The starting design is a 112-residue nanobody directed at a FeoA-like domain protein from Pseudomonadota, a family associated with ferrous iron transport. All structures and outcomes described here are computed from models of the interface rather than measured.

Target: MDLSDLKPNEKAVIQSISTDAPGVERLMMMGLVEGTEIVFVRASLGGDPLEFQVYGTALSLRKEQAQQFKIEPIPING

Starting nanobody: EVQLVESGGGLVQAGGSLRLSCVASGIGASLDRMAWYRQPPGNERDWVATIINGYEVFADSVKGRFTVSRDNAKNTLYLQMNSLEPEDTATYYCWDQPNGIWGQGTLVTVSS

A model of the two together, with the target as the first chain:
């Protein structure tokens, strides 16, 4: 299961990261690392890019990038 | 401001168990969004476990061997480590996610 599988307002913890897409290493430097909580906000018109939130910071990922982040979903009751 | 103090590290033989503590203190301290990381000698800091509002996620390398718990009355987060292997040798850190605060770390050495 990866970040591209989330629905709006769903939360997850990043489990592992592959670097098979451009820009993934930069996203890791911006805080998308293993153990980090992330929330899916919405998809753009046409389904790409995808907008996420990490600690109140909005980040846009292309679907190719989002697929590099393996995740575990968590309950929204938070 | 938030401060974190880890303790409970030491020397243990392979197959053994050890329980680490992380005491959180200061204004704004809570145990709601915390994590454990570890840094093996000469290597990068690795994620171990994340706790979010009582929900717990573990790295694949420690699943089934490590558990977490907390004592809100003592404002303390615990990491219970069982079936320890030499590869678990590292300095273990707790991390307060909302404030971005790390503890000083506690060294765990697992001998064969």
């Amino acid at each position: 299961m990866d970040l591209s599988d989330l629905k709006p307002n769903e939360k997850a913890v990043i489990q592992s990261i592959s670097t098979d897409a451009p820009g993934v290493e930069r996203l890791m430097m911006m805080g998308l690392v293993e153990g980090t909580e992330i929330v899916f906000v919405r998809a753009s018109l046409g389904g790409d890019p995808l907008e996420f939130q990490v600690y109140g910071t909005a980040l846009s990922l292309r679907k190719e990038q989002a697929q590099q982040f393996k995740i575990e979903p968590i309950p929204i009751n938070g | 401001e938030v401060q974190l103090v880890e303790s409970g590290g030491g020397l243990v033989q392979a197959g053994g168990s050890l329980r680490l503590s992380c005491v959180a203190s200061g204004i704004g301290a809570s145990l709601d969004r915390m994590a454990w990381y570890r840094q093996p000698p000469g290597n990068e800091r690795d994620w171990v476990a994340t706790i979010i509002n009582g929900y717990e996620v573990f790295a694949d390398s420690v699943k089934g061997r490590f558990t977490v718990s907390r004592d809100n009355a003592k404002n303390t987060l615990y990491l219970q480590m069982n079936s320890l292997e030499p590869e678990d040798t590292a300095t273990y850190y707790c991390w307060d996610q909302p404030n971005g605060i790390w503890g000083q770390g506690t060294l765990v050495t697992v001998s064969s």

Numbering runs sequentially along each chain, without an antibody scheme. The nanobody sits on a patch of strands and adjoining loops, mainly through CDR2. Its Thr50 and Val57 flank target Val13, while its Ile52 and Tyr55 rest on target Ile74. Framework Trp47 covers target Val13, Gln15, Glu34 and Gly35, and the binder's Tyr37 and Thr50 hydrogen bond to the backbone of target Glu34 and Gly35, respectively. From CDR1, Arg33 forms a salt bridge with target Glu37, close to target Lys11. From CDR3, Gln97 lies against the target's own Tyr55.

All mutations are in the binder. Each mutant is made from, and compared with, the best design so far, called the parent.

## Mutant 1

Arg33 to Ser in CDR1, together with Pro98 to Gln in CDR3, reduces predicted binding. Serine escapes the like charge of target Lys11 but cannot keep the salt bridge to target Glu37, and Pro98 has no stable contact to lose. The mutant cannot be placed reliably on the target, leaving the cause open.

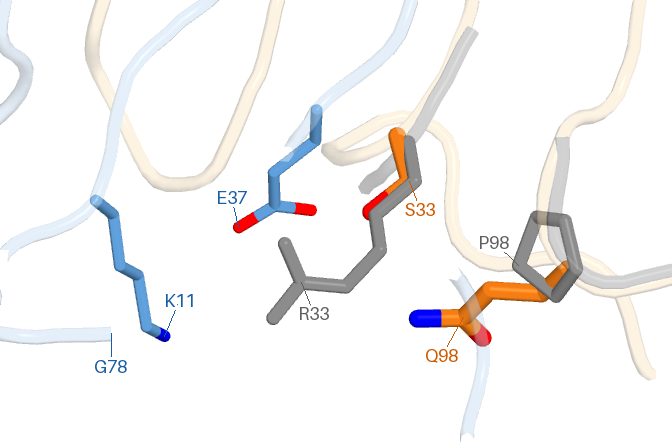
Arg33 to Ser and Pro98 to Gln on the parent's pose near target Lys11 and Glu37, with old side chains gray, new ones orange and target residues blue. Each close-up shows one of several predicted models, with close polar atoms joined by dashes; the text follows the consensus of the predictions, so the two can differ.

## Mutant 2

With Gly54 to Asp in CDR2 and Pro98 to Gln, predicted binding is essentially unchanged. Position 54 stays clear of the target, while Gln98 gains a contact with target Tyr55. Elsewhere, binder Asn53 loses its packing and hydrogen bond with target Gly78, so gain and loss may cancel. The starting design remains the parent.

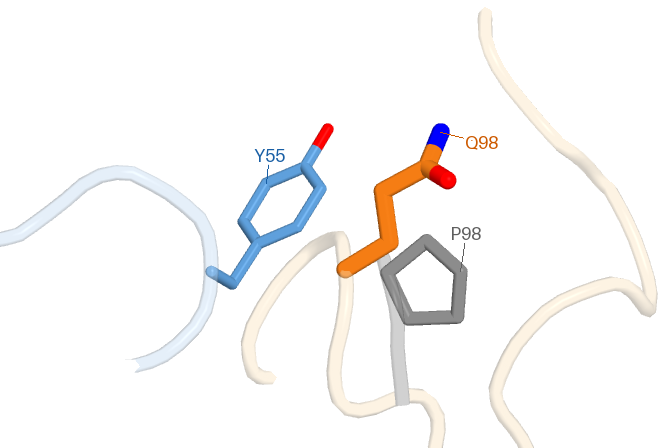
Pro98 to Gln beside target Tyr55.

## Mutant 3

Arg33 to Pro with Phe58 to Leu greatly reduces predicted binding, and no dependable pose emerges. Proline offers target Glu37 no charge or hydrogen-bond donor, and may distort CDR1. Phe58, in CDR2, bonds to target Gln15 through its backbone, which leucine could in principle do too.

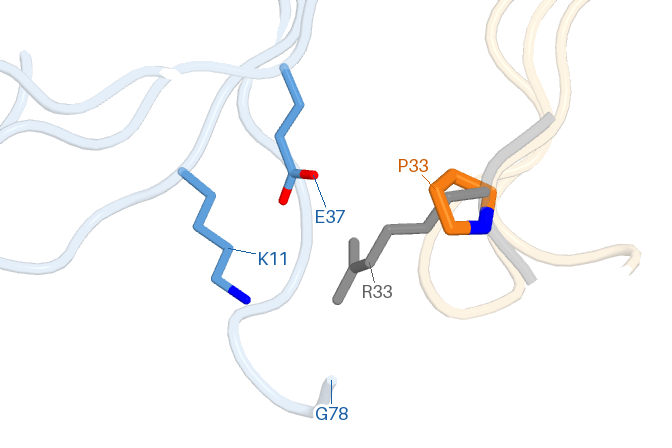
Arg33 to Pro on the parent's pose, with target Lys11, Glu37 and Gly78.

## Mutant 4

Combining Arg33 to Phe with Thr50 to Leu makes predicted binding much weaker. The placement is uncertain, but both mutations remove polar groups that the parent uses. Phenylalanine cannot pair with target Glu37. Leucine might still cover target Val13, but has no hydroxyl for the backbone of target Gly35.

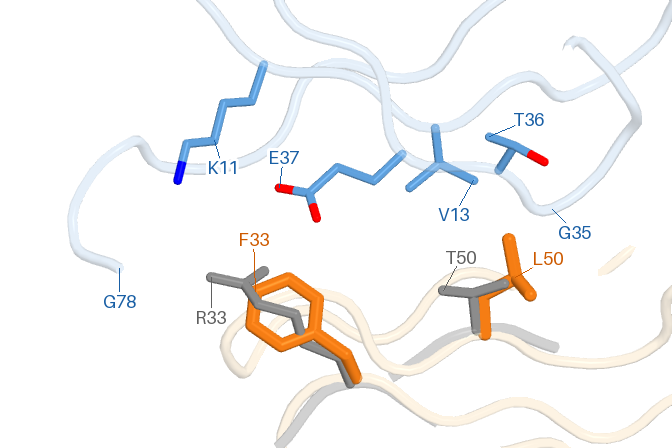
Arg33 to Phe and Thr50 to Leu on the parent's pose, near target Val13, Gly35 and Glu37.

## Mutant 5

Val57 to Ile and Ala59 to Ile, both in CDR2, reduce predicted binding sharply and leave no trustworthy pose. Val57 fits against target Val13 and Glu72, where even one extra carbon may be too much. Ala59 has no regular target contact, although enlarging it could disturb the binder itself.

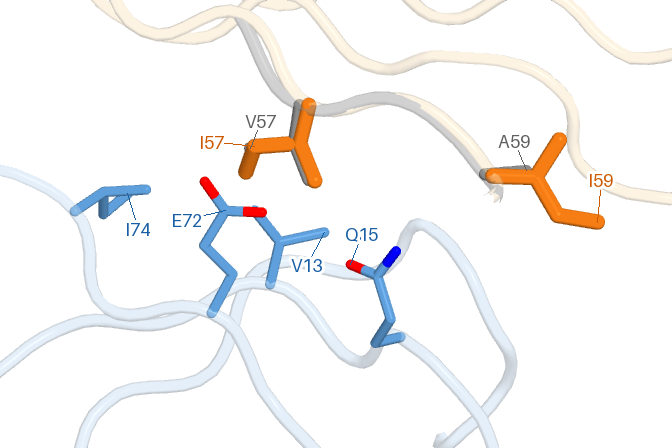
Val57 to Ile and Ala59 to Ile on the parent's pose, with target Val13, Gln15 and Glu72.

## Mutant 6

Thr50 to Asp plus Phe58 to Thr brings a large drop in predicted binding. The model finds no clear placement. Aspartate would put a negative charge where threonine meets hydrophobic target Val13 and the backbone of target Gly35, a plausible penalty. The loss of the ring at position 58 cannot be judged separately.

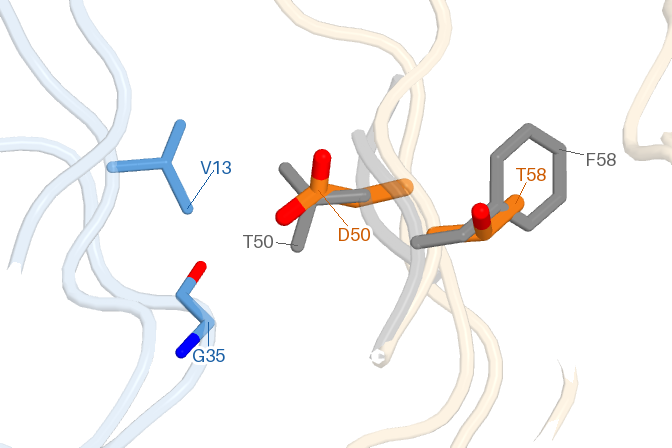
Thr50 to Asp and Phe58 to Thr on the parent's pose, near target Val13 and Gly35.

## Mutant 7

Phe58 to Lys with Pro98 to Gln improves predicted binding. Lys58 keeps the backbone hydrogen bond to target Gln15. Gln98 packs against target Tyr55 and also hydrogen bonds to it through its own backbone, which has the amide hydrogen that proline lacks. Gln98 brings no net gain in mutants 1 and 2, so the benefit may depend on its partner. Both mutations carry forward into the new parent.

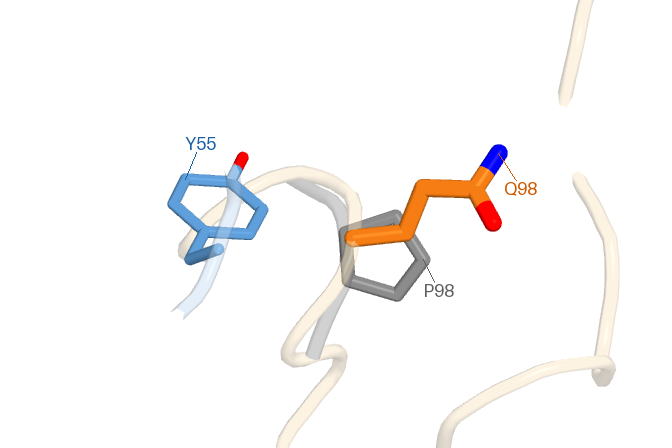
Pro98 to Gln next to target Tyr55.

## Mutant 8

Trp95 to His and Gln97 to Leu, both in CDR3, reduce predicted binding. In the current parent, Gln97 lies against target Glu37 and hydrogen bonds to its backbone. Leucine loses both interactions and only grazes target Gly35 and Tyr55, while His95 gives up the tryptophan's faint contact with target Thr36. Losing the glutamine's amide is a likely contributor.

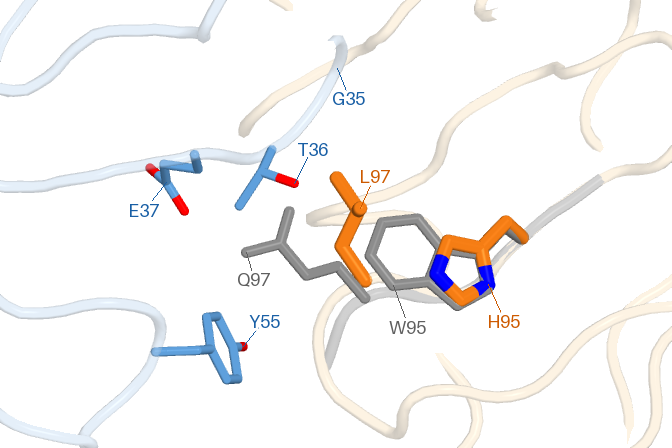
Trp95 to His and Gln97 to Leu, with target Gly35, Thr36, Glu37 and Tyr55.

## Mutant 9

For Val57 to Leu paired with Gln97 to Tyr, predicted binding falls steeply, and the pose is unresolved. Val57 now packs against target Val13, Gln15 and Glu72, a site that the longer leucine may overfill. Tyrosine seems unlikely to reproduce the glutamine's bond to the backbone of target Glu37.

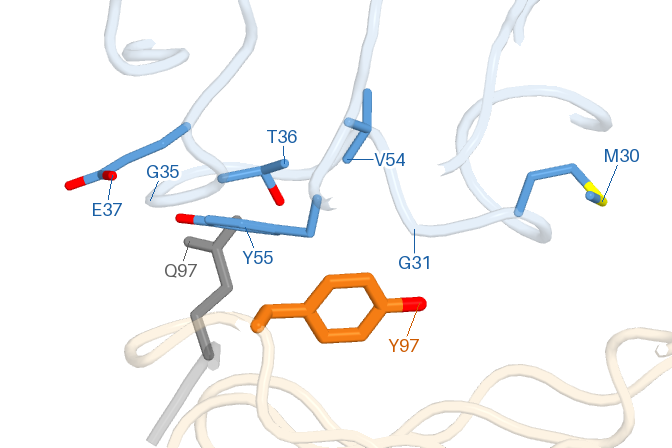
Gln97 to Tyr among target Gly35, Thr36, Glu37 and Tyr55.

## Mutant 10

Val57 to His with Asn99 to Val strongly reduces predicted binding. Histidine would bring a larger, polar ring to the valine's seat on target Val13, whereas Asn99, in CDR3, only brushes target Tyr55. Position 57 is thus the likelier cause, though there is no reliable pose to confirm it.

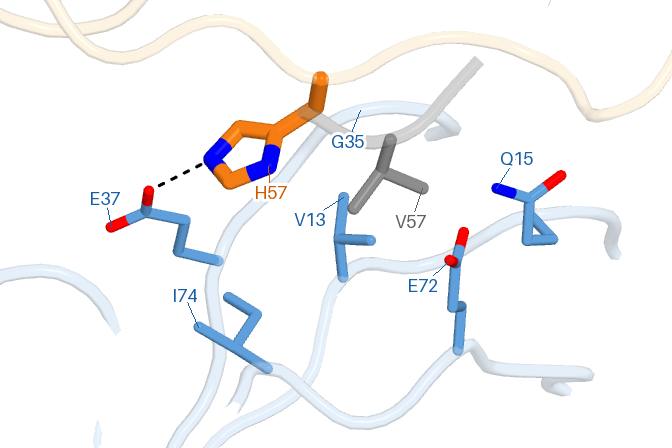
Val57 to His near target Val13, Gln15 and Glu72.

## Mutant 11

With Val57 to Phe and Gln97 to Ile, predicted binding is greatly reduced. The complex is too uncertain to show new contacts. Phenylalanine may crowd target Val13, Gln15 and Glu72, and isoleucine's side chain cannot hydrogen bond to the backbone of target Glu37.

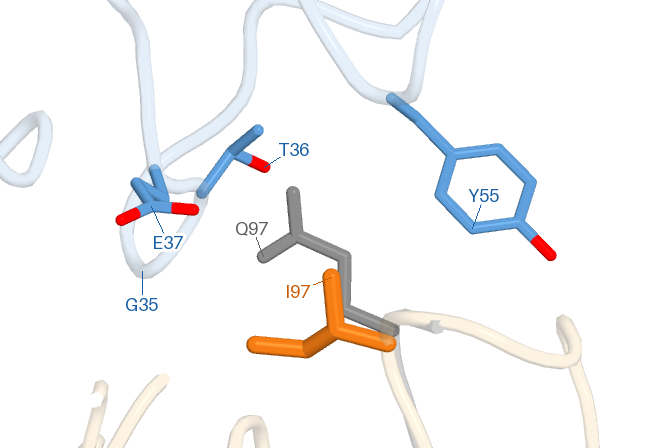
Gln97 to Ile on the parent's pose, with target Thr36, Glu37 and Tyr55.

## Mutant 12

Tyr55 to Phe and Glu56 to Pro, both in CDR2, leave predicted binding about the same. Phenylalanine keeps the ring against target Ile74 and Pro75 but drops the tyrosine's hydrogen bond to target Glu72. Pro56 loses only a glancing contact with that same glutamate. The ring appears to matter more than its hydroxyl. Neither mutation is kept.

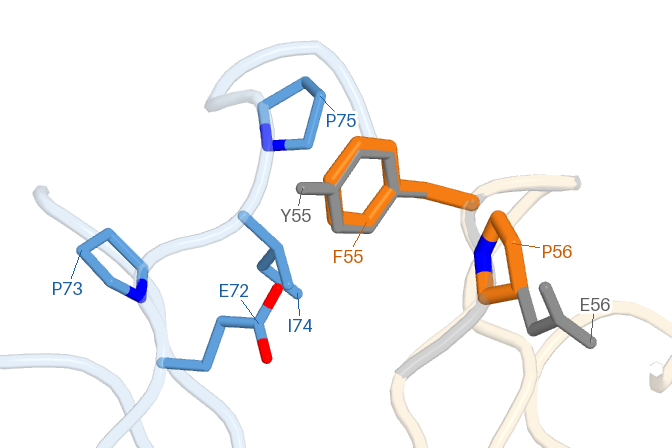
Tyr55 to Phe and Glu56 to Pro beside target Glu72, Ile74 and Pro75.

## Mutant 13

Tyr55 to Arg together with Gly100 to Leu lowers predicted binding substantially, with no convincing pose. Arginine could in principle pair with target Glu72, but it removes the aromatic face covering target Ile74 and Pro75. Gly100 makes no lasting target contact, so leucine there might act by reshaping CDR3.

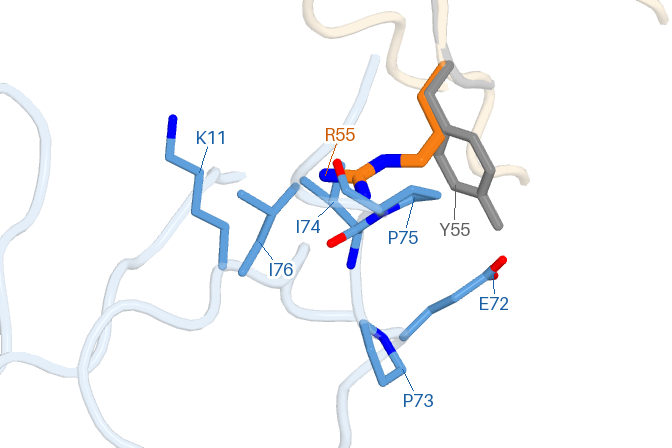
Tyr55 to Arg on the parent's pose, near target Glu72, Ile74 and Pro75.

## Mutant 14

Arg33 to Ser with Ile52 to Val improves predicted binding. Serine trades the salt bridge to target Glu37 for a hydrogen bond and touches target Tyr55. Val52 keeps the isoleucine's packing on target Glu37 and Ile74, and binder Gln97 gains contact with target Tyr55. The smaller side chains may let the surfaces settle closer. Ser33 also appears in mutant 1, where predicted binding falls, so its value probably depends on context. This mutant becomes the parent.

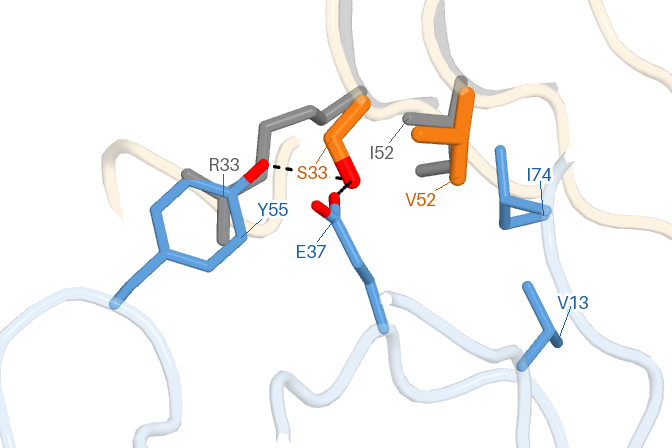
Arg33 to Ser and Ile52 to Val, with target Glu37, Tyr55 and Ile74.

## Mutant 15

Ser30 to Asn in CDR1 and Asn53 to Asp in CDR2 give improved predicted binding. Asn53 only skims target Lys11, whereas the similarly shaped but negative aspartate forms a salt bridge with it. Position 30 has no consistent target contact before or after, making the charge pair the likelier explanation. Both mutations pass into the parent.

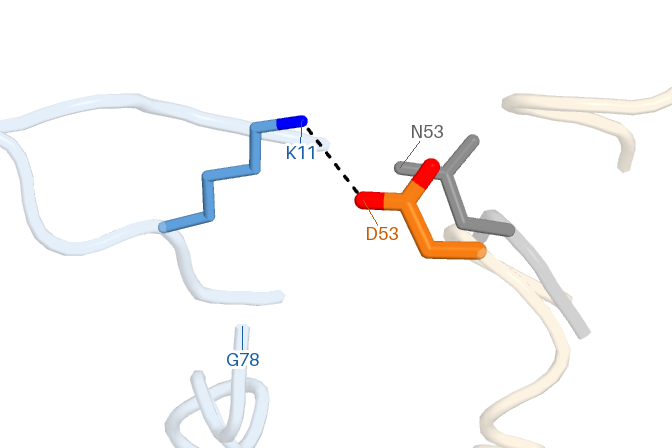
Asn53 to Asp with target Lys11 and Gly78.

## Mutant 16

Gln97 to His plus Gln98 to Trp greatly weakens predicted binding, and the binder has no well-defined placement. In the parent, both glutamines pack against target Tyr55, and Gln97 also bonds to the backbone of target Glu37. Two rigid rings may be unable to follow this surface as the flexible amide side chains do.

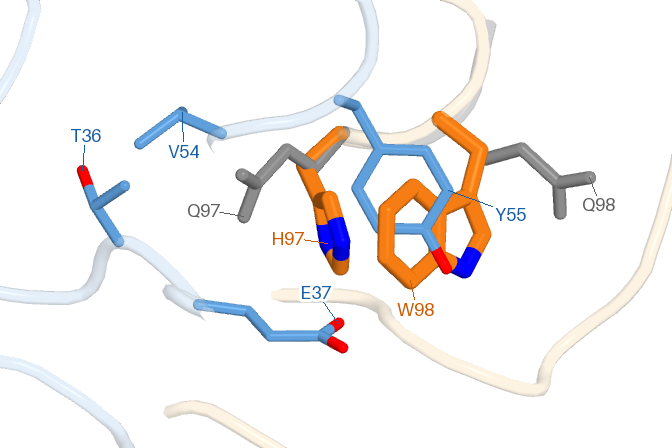
Gln97 to His and Gln98 to Trp on the parent's pose, near target Glu37 and Tyr55.

## Mutant 17

Ser33 to Gln with Val57 to Pro causes a large reduction in predicted binding. Gln33 keeps the hydrogen bond to target Glu37 and adds packing against target Glu37 and Tyr55. Pro57 still meets target Val13 and Glu72 but loses target Gln15, and the nearby binder Tyr55 loses its hydrogen bond and packing with target Glu72. The losses cluster around the proline, suggesting that it shifts this part of CDR2.

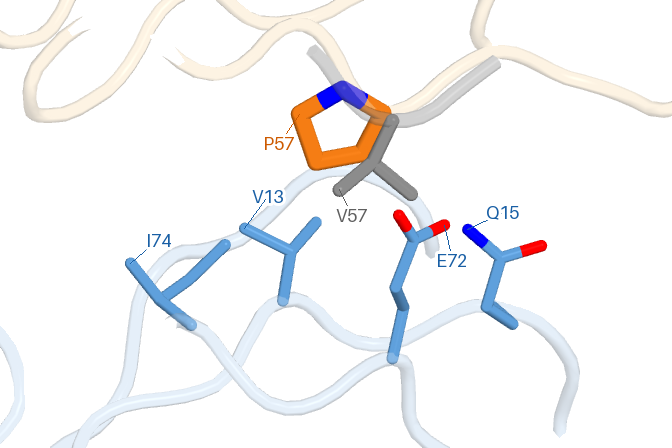
Val57 to Pro among target Val13, Gln15, Glu72 and Ile74.

## Mutant 18

With Ser33 to Arg and Tyr55 to Arg, predicted binding is far lower, and no reliable pose results. Arg33 replaces the serine bonded to target Glu37 with the long side chain of the starting design. Arg55, as in mutant 13, takes the ring away from target Ile74 and Pro75, a plausible common cause.

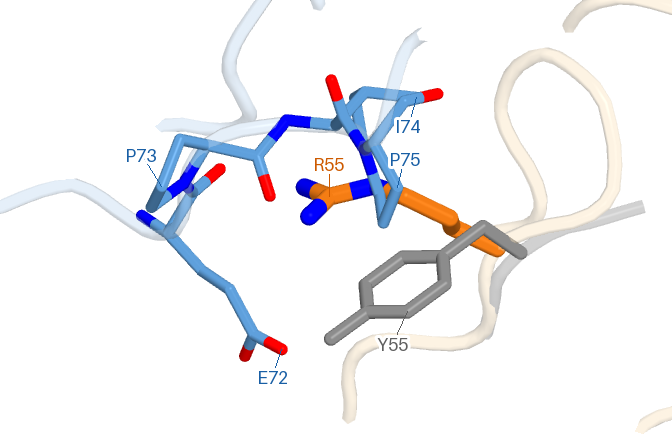
Tyr55 to Arg on the parent's pose, with target Glu72, Ile74 and Pro75.

## The resulting design

Mutant 15 is the best design overall. It carries Ser30 to Asn, Arg33 to Ser, Ile52 to Val, Asn53 to Asp, Phe58 to Lys and Pro98 to Gln. Its predicted binding is much improved over the start, although confidence in the modelled interface is moderate.

Final nanobody: EVQLVESGGGLVQAGGSLRLSCVASGIGANLDSMAWYRQPPGNERDWVATIVDGYEVKADSVKGRFTVSRDNAKNTLYLQMNSLEPEDTATYYCWDQQNGIWGQGTLVTVSS

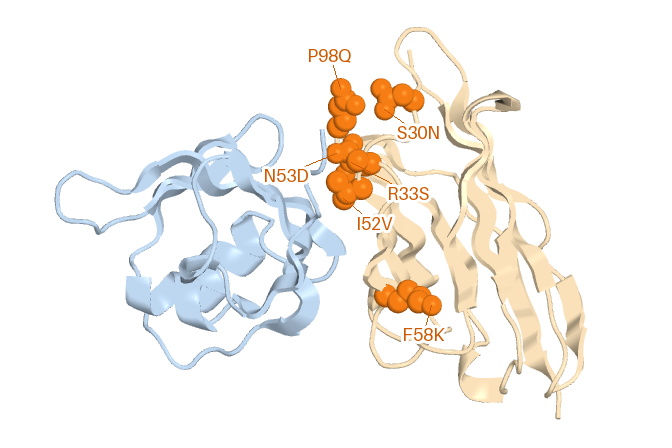
The whole final complex, with the target pale blue, the binder pale orange and side chains that differ from the start as orange spheres.

The predictions favor a close-fitting cover over target Val13 and Ile74, supplied by binder Trp47, Thr50, Val52 and Val57, with an aromatic ring at binder position 55 against target Ile74 and Pro75. Around it, they favor hydrogen bonds from binder Tyr37, Thr50 and Gln97 to the backbone of target Glu34, Gly35 and Glu37. The best combination adds a small polar residue at binder position 33 for target Glu37, an acid at 53 for target Lys11, and glutamine at 98 against target Tyr55.

Because the mutations come in pairs, preferences at single positions remain inferences. Still, every mutant that replaces binder Thr50, Val57 or Gln97 has reduced predicted binding. The predictions argue against extra bulk or charge at 50, larger side chains or proline at 57, hydrophobic residues or rings at 97, and arginine in place of the ring at 55.